# Reading a nanobody interface with an NTF2 family protein

The starting design is a nanobody that sits against a nuclear transport factor 2 (NTF2) family protein from Bacteroidota, using all three CDR loops and part of its framework. Every structure and outcome here is a computed prediction, with no experiment behind it.

Target sequence: MTDNEIKEQLDGMLTMVHNGEILEAIDKYYHDELVTQEGVNGEPLVGGKKAYLEGYKEFLENMSRVTTFKGTPGLTGVNVSTIGWELDFDNKLPQWGTVNFNELAVQEWKDGKIYRETYFYKPE

Starting nanobody: QVQLQESGGGLVQAGGSLRLSCAVSGSLGPPYVIGWYRQAPGKQREFVASILSDGKKNYRDSVKGRFTISRDNAKNTVYLQMNSLKPEDTAVYYCNAAELYIHSDPWLREYWGQGTQVTVSS

Backbone model:
């Protein structure tokens, strides 16, 4: 995909996310064979988009209050893009209380869809 | 592999103090939480106190003002200072850590210590 094609797809995806259509955006813009990996401590997720959607749905159902869920597009190139994510929420588990975190997502595109997404967190 | 090792439990008279330690081996990815749960005989395990990777602290209402959680990053150790102890604080105290991986399955990864006995005599 060209830089401009990727920017157009990301605009569509972010519009859906910012309207609260998070699971729908994943279903529409992510590849069936999706691979996700959380930085240094994460194992790559096995099971593609279907497994990712199931786990992410469970995570969203655990949120008791979401105050921020915002994506900001970064650089884009041939078959590559970045998004900065900001999330604030209360977790239903009492040991967590209010959680704020920011992450950088690096995306690789295949067949017009996000095929690989790797997440990096701000060091503490 | 993350591992948790508690120490500092024991027998103390009511009104006394104890300091529990939880030594963490390995690396936790942020956001994470480290804290303490306790379980008295015949009762459910209950949350006591926690400290998040960004330094925020949470306490069970019944211990707030008496217990203080802290972290020494150089030693990778979390402390629970327990003051003004009461017989109802008698329990096995467990260190717990959890990592939040919202893009993973499972999205929550937990680690538990083996527990340390705290006994408060009247």
């Amino acid at each position: 995909m060209t830089d401009n094609e990727i920017k157009e797809q990301l605009d569509g995806m972010l519009t859906m996310v910012h309207n609260g259509e998070i699971l729908e955006a994943i279903d529409k813009y992510y590849h069936d064979e999706l691979v996700t990996q959380e930085g240094v401590n994460g194992e790559p997720l096995v099971g593609g988009k279907k497994a990712y959607l199931e786990g992410y749905k469970e995570f969203l159902e655990n949120m008791s209050r979401v105050t921020t869920f915002k994506g900001t597009p970064g650089l884009t190139g041939v078959n590559v893009s970045t998004i900065g994510w900001e999330l604030d929420f209360d977790n239903k588990l009492p040991q967590w209380g209010t959680v704020n975190f920011n992450e950088l997502a690096v995306q690789e595109w295949k067949d017009g869809k996000i095929y690989r997404e790797t997440y990096f967190y701000k060091p503490e | 592999q993350v591992q948790l090792q508690e120490s500092g439990g024991g027998l103390v008279q009511a009104g006394g103090s104890l300091r529990l330690s939880c030594a963490v081996s390995g690396s936790l990815g942020p956001p994470y939480v480290i804290g303490w749960y306790r379980q008295a005989p015949g009762k459910q395990r209950e949350f006591v106190a926690s400290i998040l990777s960004d330094g925020k602290k949470n306490y069970r209402d019944s211990v707030k003002g008496r217990f203080t959680i802290s972290r020494d990053n150089a030693k990778n150790t979390v402390y629970l200072q327990m003051n003004s102890l009461k017989p109802e604080d008698t329990a096995v105290y467990y260190c717990n850590a959890a990592e939040l991986y919202i893009h993973s399955d499972p999205w929550l990864r937990e680690y538990w210590g083996q527990g340390t006995q705290v006994t408060v005599s009247s």

Numbering runs sequentially along each chain, rather than following an antibody scheme. Binder V33, Y37, F47, S50, L52, N58, A98 and L108 gather around target P94, Q95 and W96. CDR3 also reaches target F59, E38, Y52, E103 and Y119, while CDR1 touches target F101.

Each step edits the current lead, initially the starting design. An edit is carried forward only if it produces a new lead.

## CDR3 and the target's strands

Problem 1. What does H103F do in CDR3?

Solution. Predicted affinity holds steady. Phenylalanine keeps contact with target E103 and Y119 and adds F101, but loses histidine's hydrogen bonds to target T36, E38, Y52, E103 and Y119. Nonpolar packing may compensate for them.

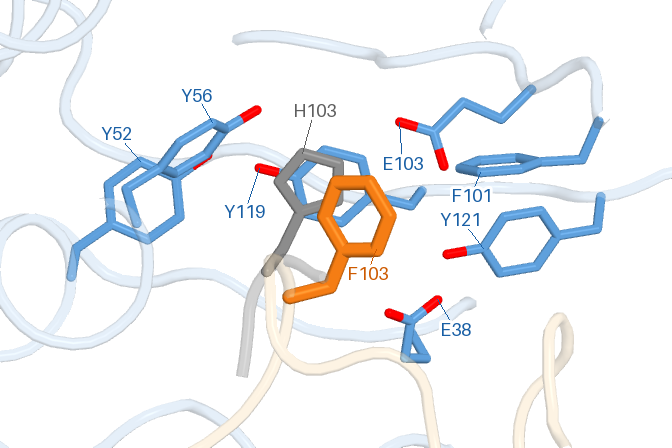
H103F near target Y52, F101, E103 and Y119, with the old side chain gray, the new one orange and target residues blue. Throughout, dashed lines are the polar contacts of just the one model drawn; the text goes by what most predictions agree on, which may be fewer bonds.

Problem 2. How does E99Y, also in CDR3, compare?

Solution. It is a tie in silico. Glutamate only grazes target W96, and tyrosine likewise brushes W96, E38 and Y121. Neither makes substantial contact, and nearby gains and losses appear to cancel.

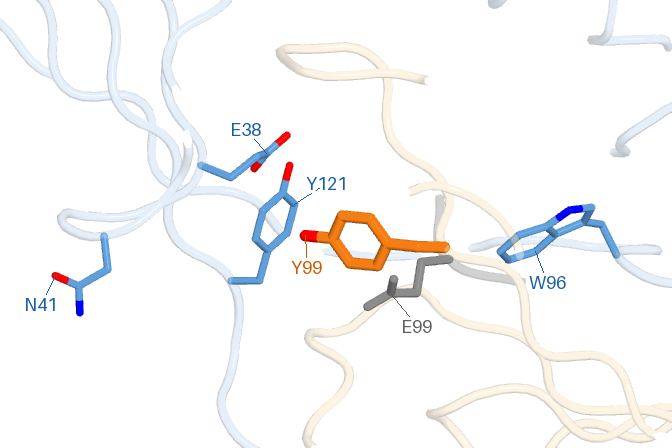
E99Y with target E38, W96 and Y121.

## CDR1 and target F101

Problem 3. What follows from P31L in CDR1?

Solution. Predicted affinity increases, and this becomes the current lead. Proline rests against target F101, whereas leucine also reaches Y121. Its longer nonpolar side chain plausibly covers more of this aromatic surface.

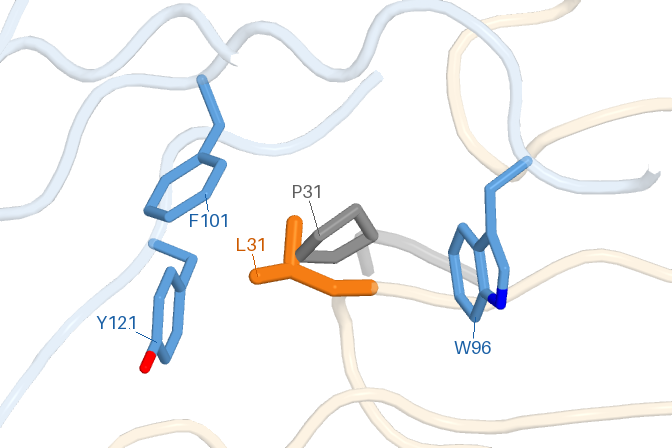
P31L with target F101 and Y121.

Problem 4. How does L31G fare?

Solution. It underperforms badly in silico. With no side chain, glycine gives up target F101 and Y121 and holds no lasting contact. It may also loosen the loop.

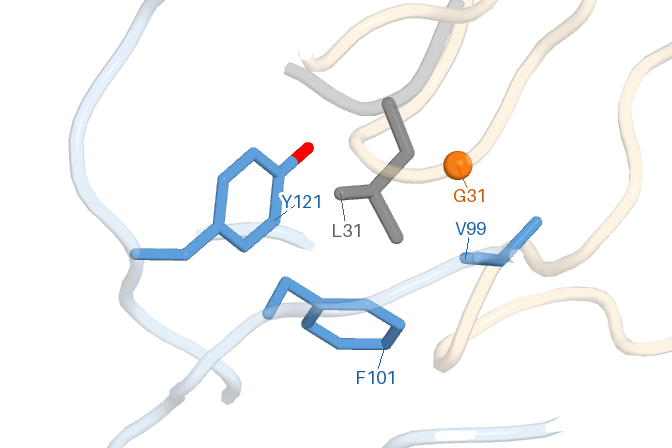
L31G with target F101 and Y121.

Problem 5. And what about L31A?

Solution. The result is a predicted loss. Alanine retains target F101 but misses Y121, and new hydrogen bonds from binder Y32 and W107 to target E124 and E58 do not make up the difference. Together, these variants suggest that nonpolar reach matters here.

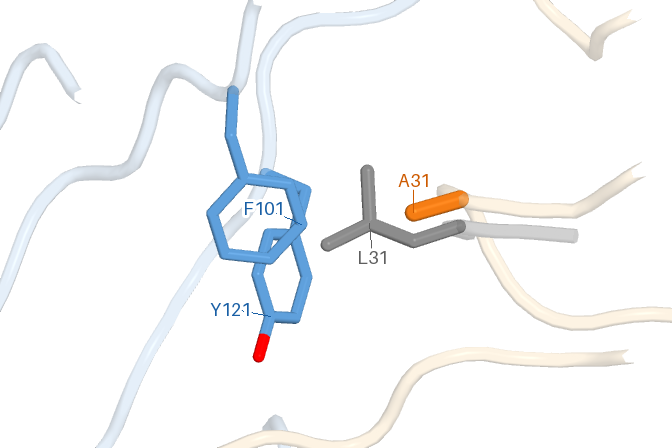
L31A with target F101 and Y121.

## Around target Q95 and W96

Problem 6. What is the effect of L100F in CDR3?

Solution. Predicted affinity decreases. Leucine lies against target F59 and W96, and phenylalanine keeps both while adding F89. A rigid ring may fit awkwardly among these aromatics despite touching more of them.

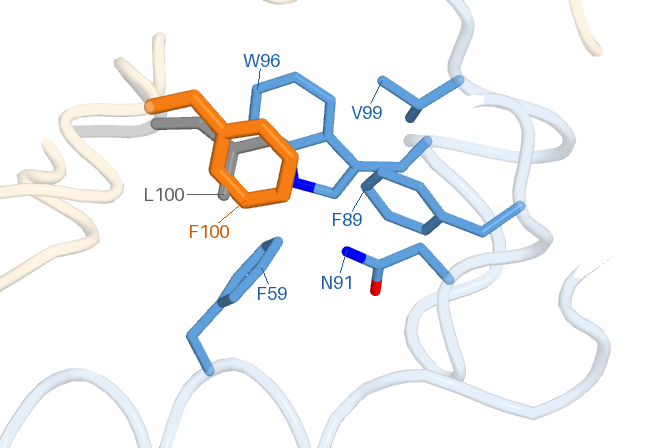
L100F with target F59, F89 and W96.

Problem 7. How does L52I in CDR2 perform?

Solution. It brings a large predicted loss. Both isomers contact target W96, so the contacts offer no explanation. Isoleucine's branch next to the backbone may be harder to accommodate.

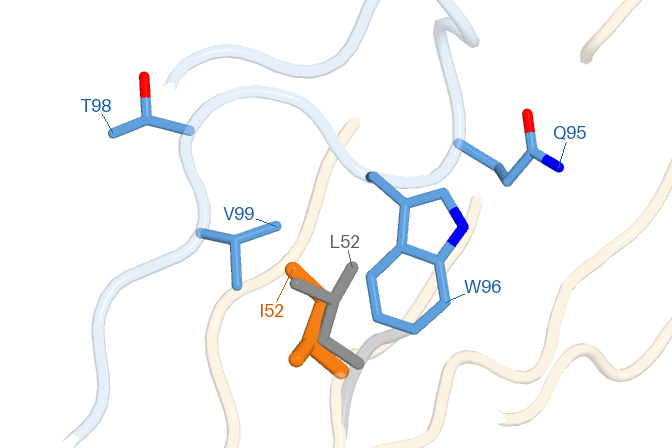
L52I with target Q95 and W96.

Problem 8. What happens with S50T, also in CDR2?

Solution. Predicted affinity decreases sharply. Like serine, threonine touches target Q95 and hydrogen-bonds to its backbone. Unchanged contacts leave the cause open, though the added methyl could crowd the site.

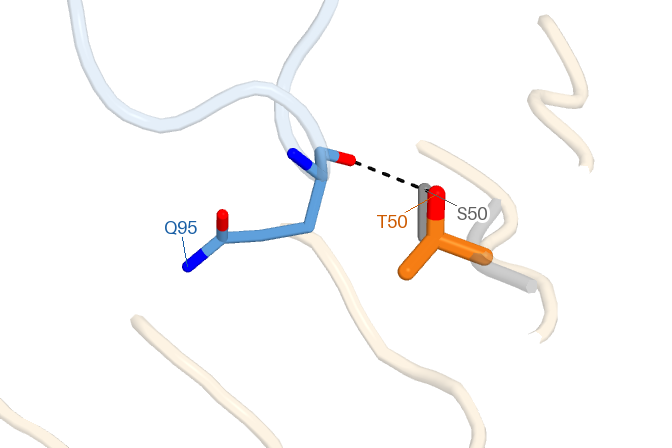
S50T with target Q95.

Problem 9. How does the CDR2 edit N58F compare?

Solution. It underperforms by a wide margin in silico. Asparagine's hydrogen bond to the target Q95 backbone gives way to packing against target W96 and G97. That backbone probably needs a polar partner, which phenylalanine cannot supply.

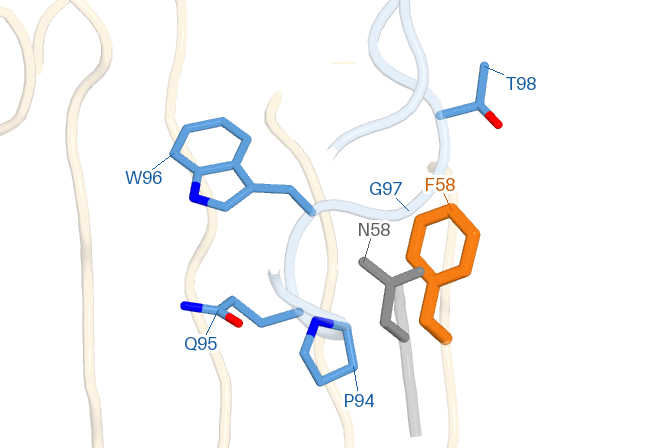
N58F with target Q95, W96 and G97.

Problem 10. What does E99V do in CDR3?

Solution. A large predicted loss follows. Valine, like glutamate, merely skims target W96. However, binder L31 trades target Y121 for target V99, and binder L108 leaves W96, suggesting an indirect effect through loop shape.

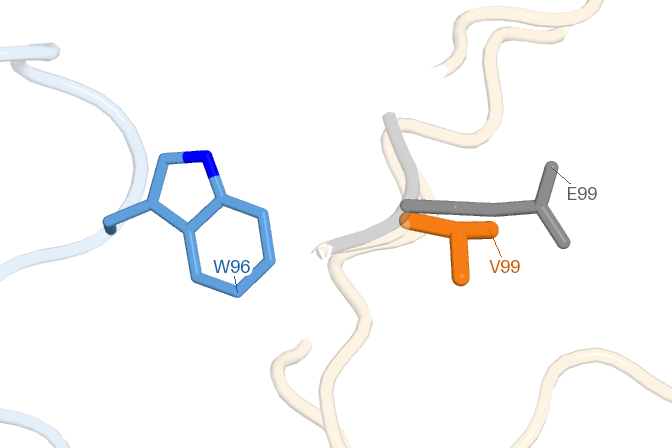
E99V with target W96.

Problem 11. How does the neighboring edit A98V fare?

Solution. Predicted affinity decreases steeply. Valine keeps alanine's contact with target W96, but binder L108 loses its own. The extra bulk may disrupt how CDR3 closes around the tryptophan.

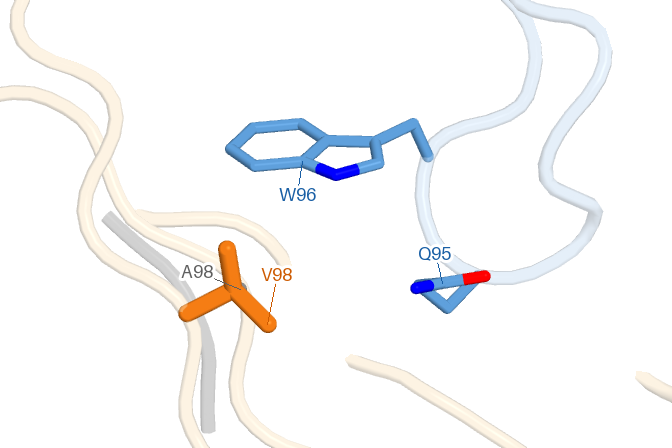
A98V with target Q95 and W96.

## CDR3 across the helices and strands

Problem 12. What comes of H103Y?

Solution. The design draws level with the current lead in silico. Tyrosine drops histidine's hydrogen bonds and its contact with target E38, but still lies against target Y52, E103 and Y119 and adds Y56. As with phenylalanine, ring packing seems to compensate.

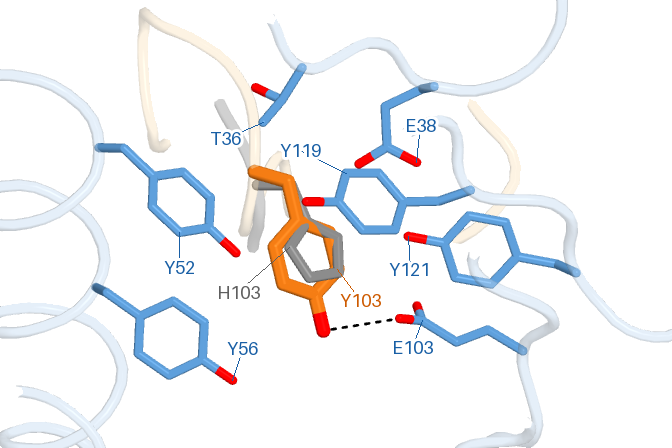
H103Y with target Y52, Y56, E103 and Y119.

Problem 13. What is the outcome of E99K?

Solution. It is a heavy predicted loss. Glutamate's faint touch on target W96 disappears and the nanobody shifts, pulling binder L31, V33 and F47 off target Y121, Q95 and P94, respectively. New CDR3 contacts do not rescue it. Since neutral tyrosine is tolerated and valine is not, charge alone cannot explain this position.

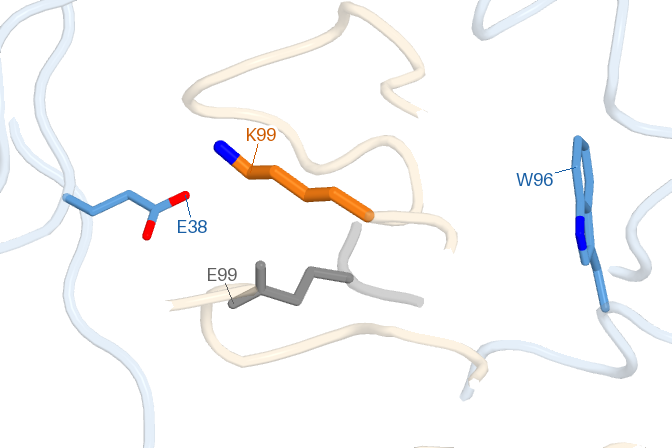
E99K with target E38 and W96.

Problem 14. How does L100M perform?

Solution. It outperforms the current lead in silico and replaces it. Methionine keeps target W96 and exchanges F59 for F89. Phenylalanine also reaches F89, so the advantage more likely lies in a flexible, unbranched chain adapting to the aromatic cluster.

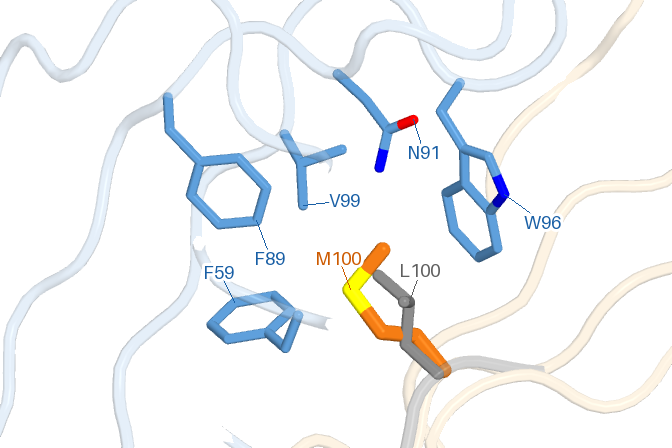
L100M with target F59, F89 and W96.

Problem 15. What follows from I102P in CDR3?

Solution. A predicted gain makes this the current lead. Proline keeps target F59 but gives up isoleucine's contacts with Y56 and F101. Meanwhile, binder M100 adds target F59 and V99, and binder H103 adds target Y56. Proline may hold the loop in a shape that seats its neighbors better.

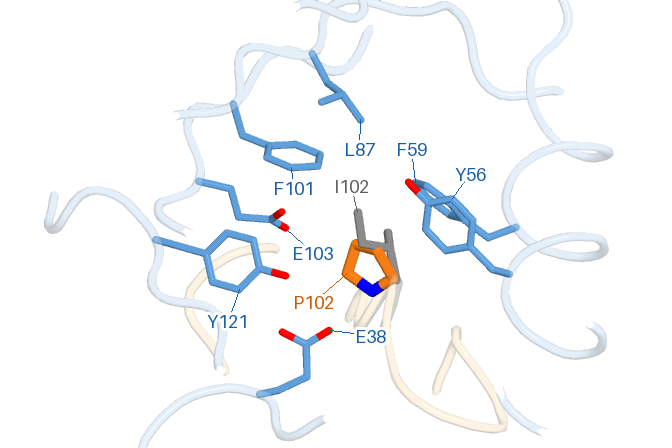
I102P with target Y56, F59 and F101.

Problem 16. What does H103W do?

Solution. Predicted affinity decreases greatly. Histidine's hydrogen bonds give way to a backbone bond to target Y52, and tryptophan extends toward target W85 and L87. Binder L31 loses target Y121, and binder W107 loses target F59. Given that single rings are tolerated, the double ring's bulk probably displaces the loops.

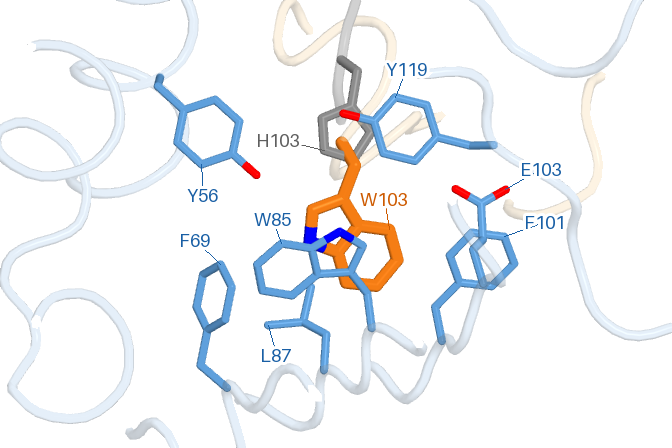
H103W with target W85, L87, E103 and Y119.

## CDR1 beside target Q95

Problem 17. How does V33S in CDR1 compare?

Solution. Predicted affinity is essentially unchanged, so the current lead stays. Serine keeps target W96 and replaces valine's packing against target Q95 with a hydrogen bond to its backbone. Binder E110 loses its own bond to Q95, possibly offsetting this.

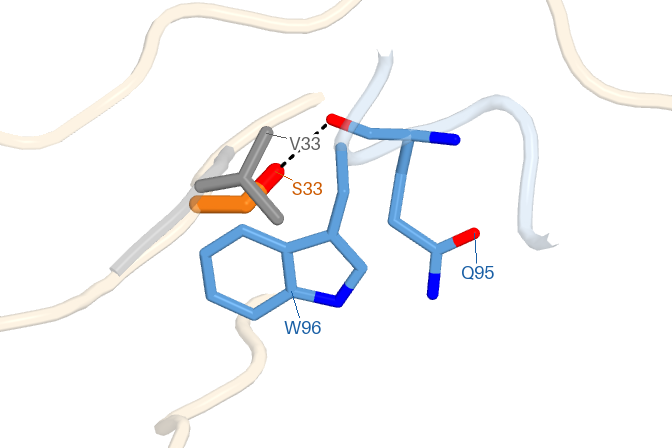
V33S with target Q95 and W96.

## What the target asks of a binder

The best design overall carries P31L, L100M and I102P, and it far outperforms the starting design in silico, with a confidently predicted interface.

Final nanobody: QVQLQESGGGLVQAGGSLRLSCAVSGSLGPLYVIGWYRQAPGKQREFVASILSDGKKNYRDSVKGRFTISRDNAKNTVYLQMNSLKPEDTAVYYCNAAEMYPHSDPWLREYWGQGTQVTVSS

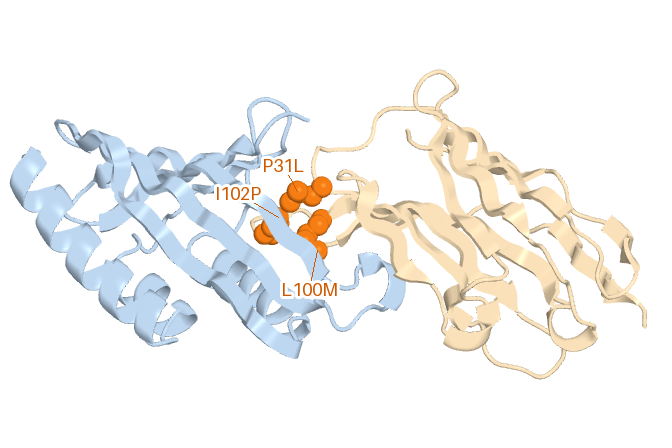
The whole final complex, with the target pale blue, the binder pale orange and side chains that differ from the start as orange spheres.

The predictions favor a close fit around target Q95 and W96. Binder S50 and N58 supply small polar partners for the target backbone, while L52 and A98 supply nonpolar contact with W96. Position 33 accepts valine or serine. Binder Y37, F47, L108 and E110 complete this patch, though none is tested by an edit.

Along the target's other aromatic surfaces, the predictions favor leucine at binder position 31 to span target F101 and Y121, flexible methionine at 100, and proline at 102 beside target F59. Position 103 suits a single ring, with histidine retained and phenylalanine or tyrosine comparable on earlier leads.

They argue against glycine or alanine at 31, phenylalanine at 58 or 100, tryptophan at 103, and branching next to the backbone at 50, 52 or 98. Valine and lysine at 99 are also disfavored, even though that position hardly meets the target. Throughout, the modelled interface appears to reward shape and fit more than added contact alone.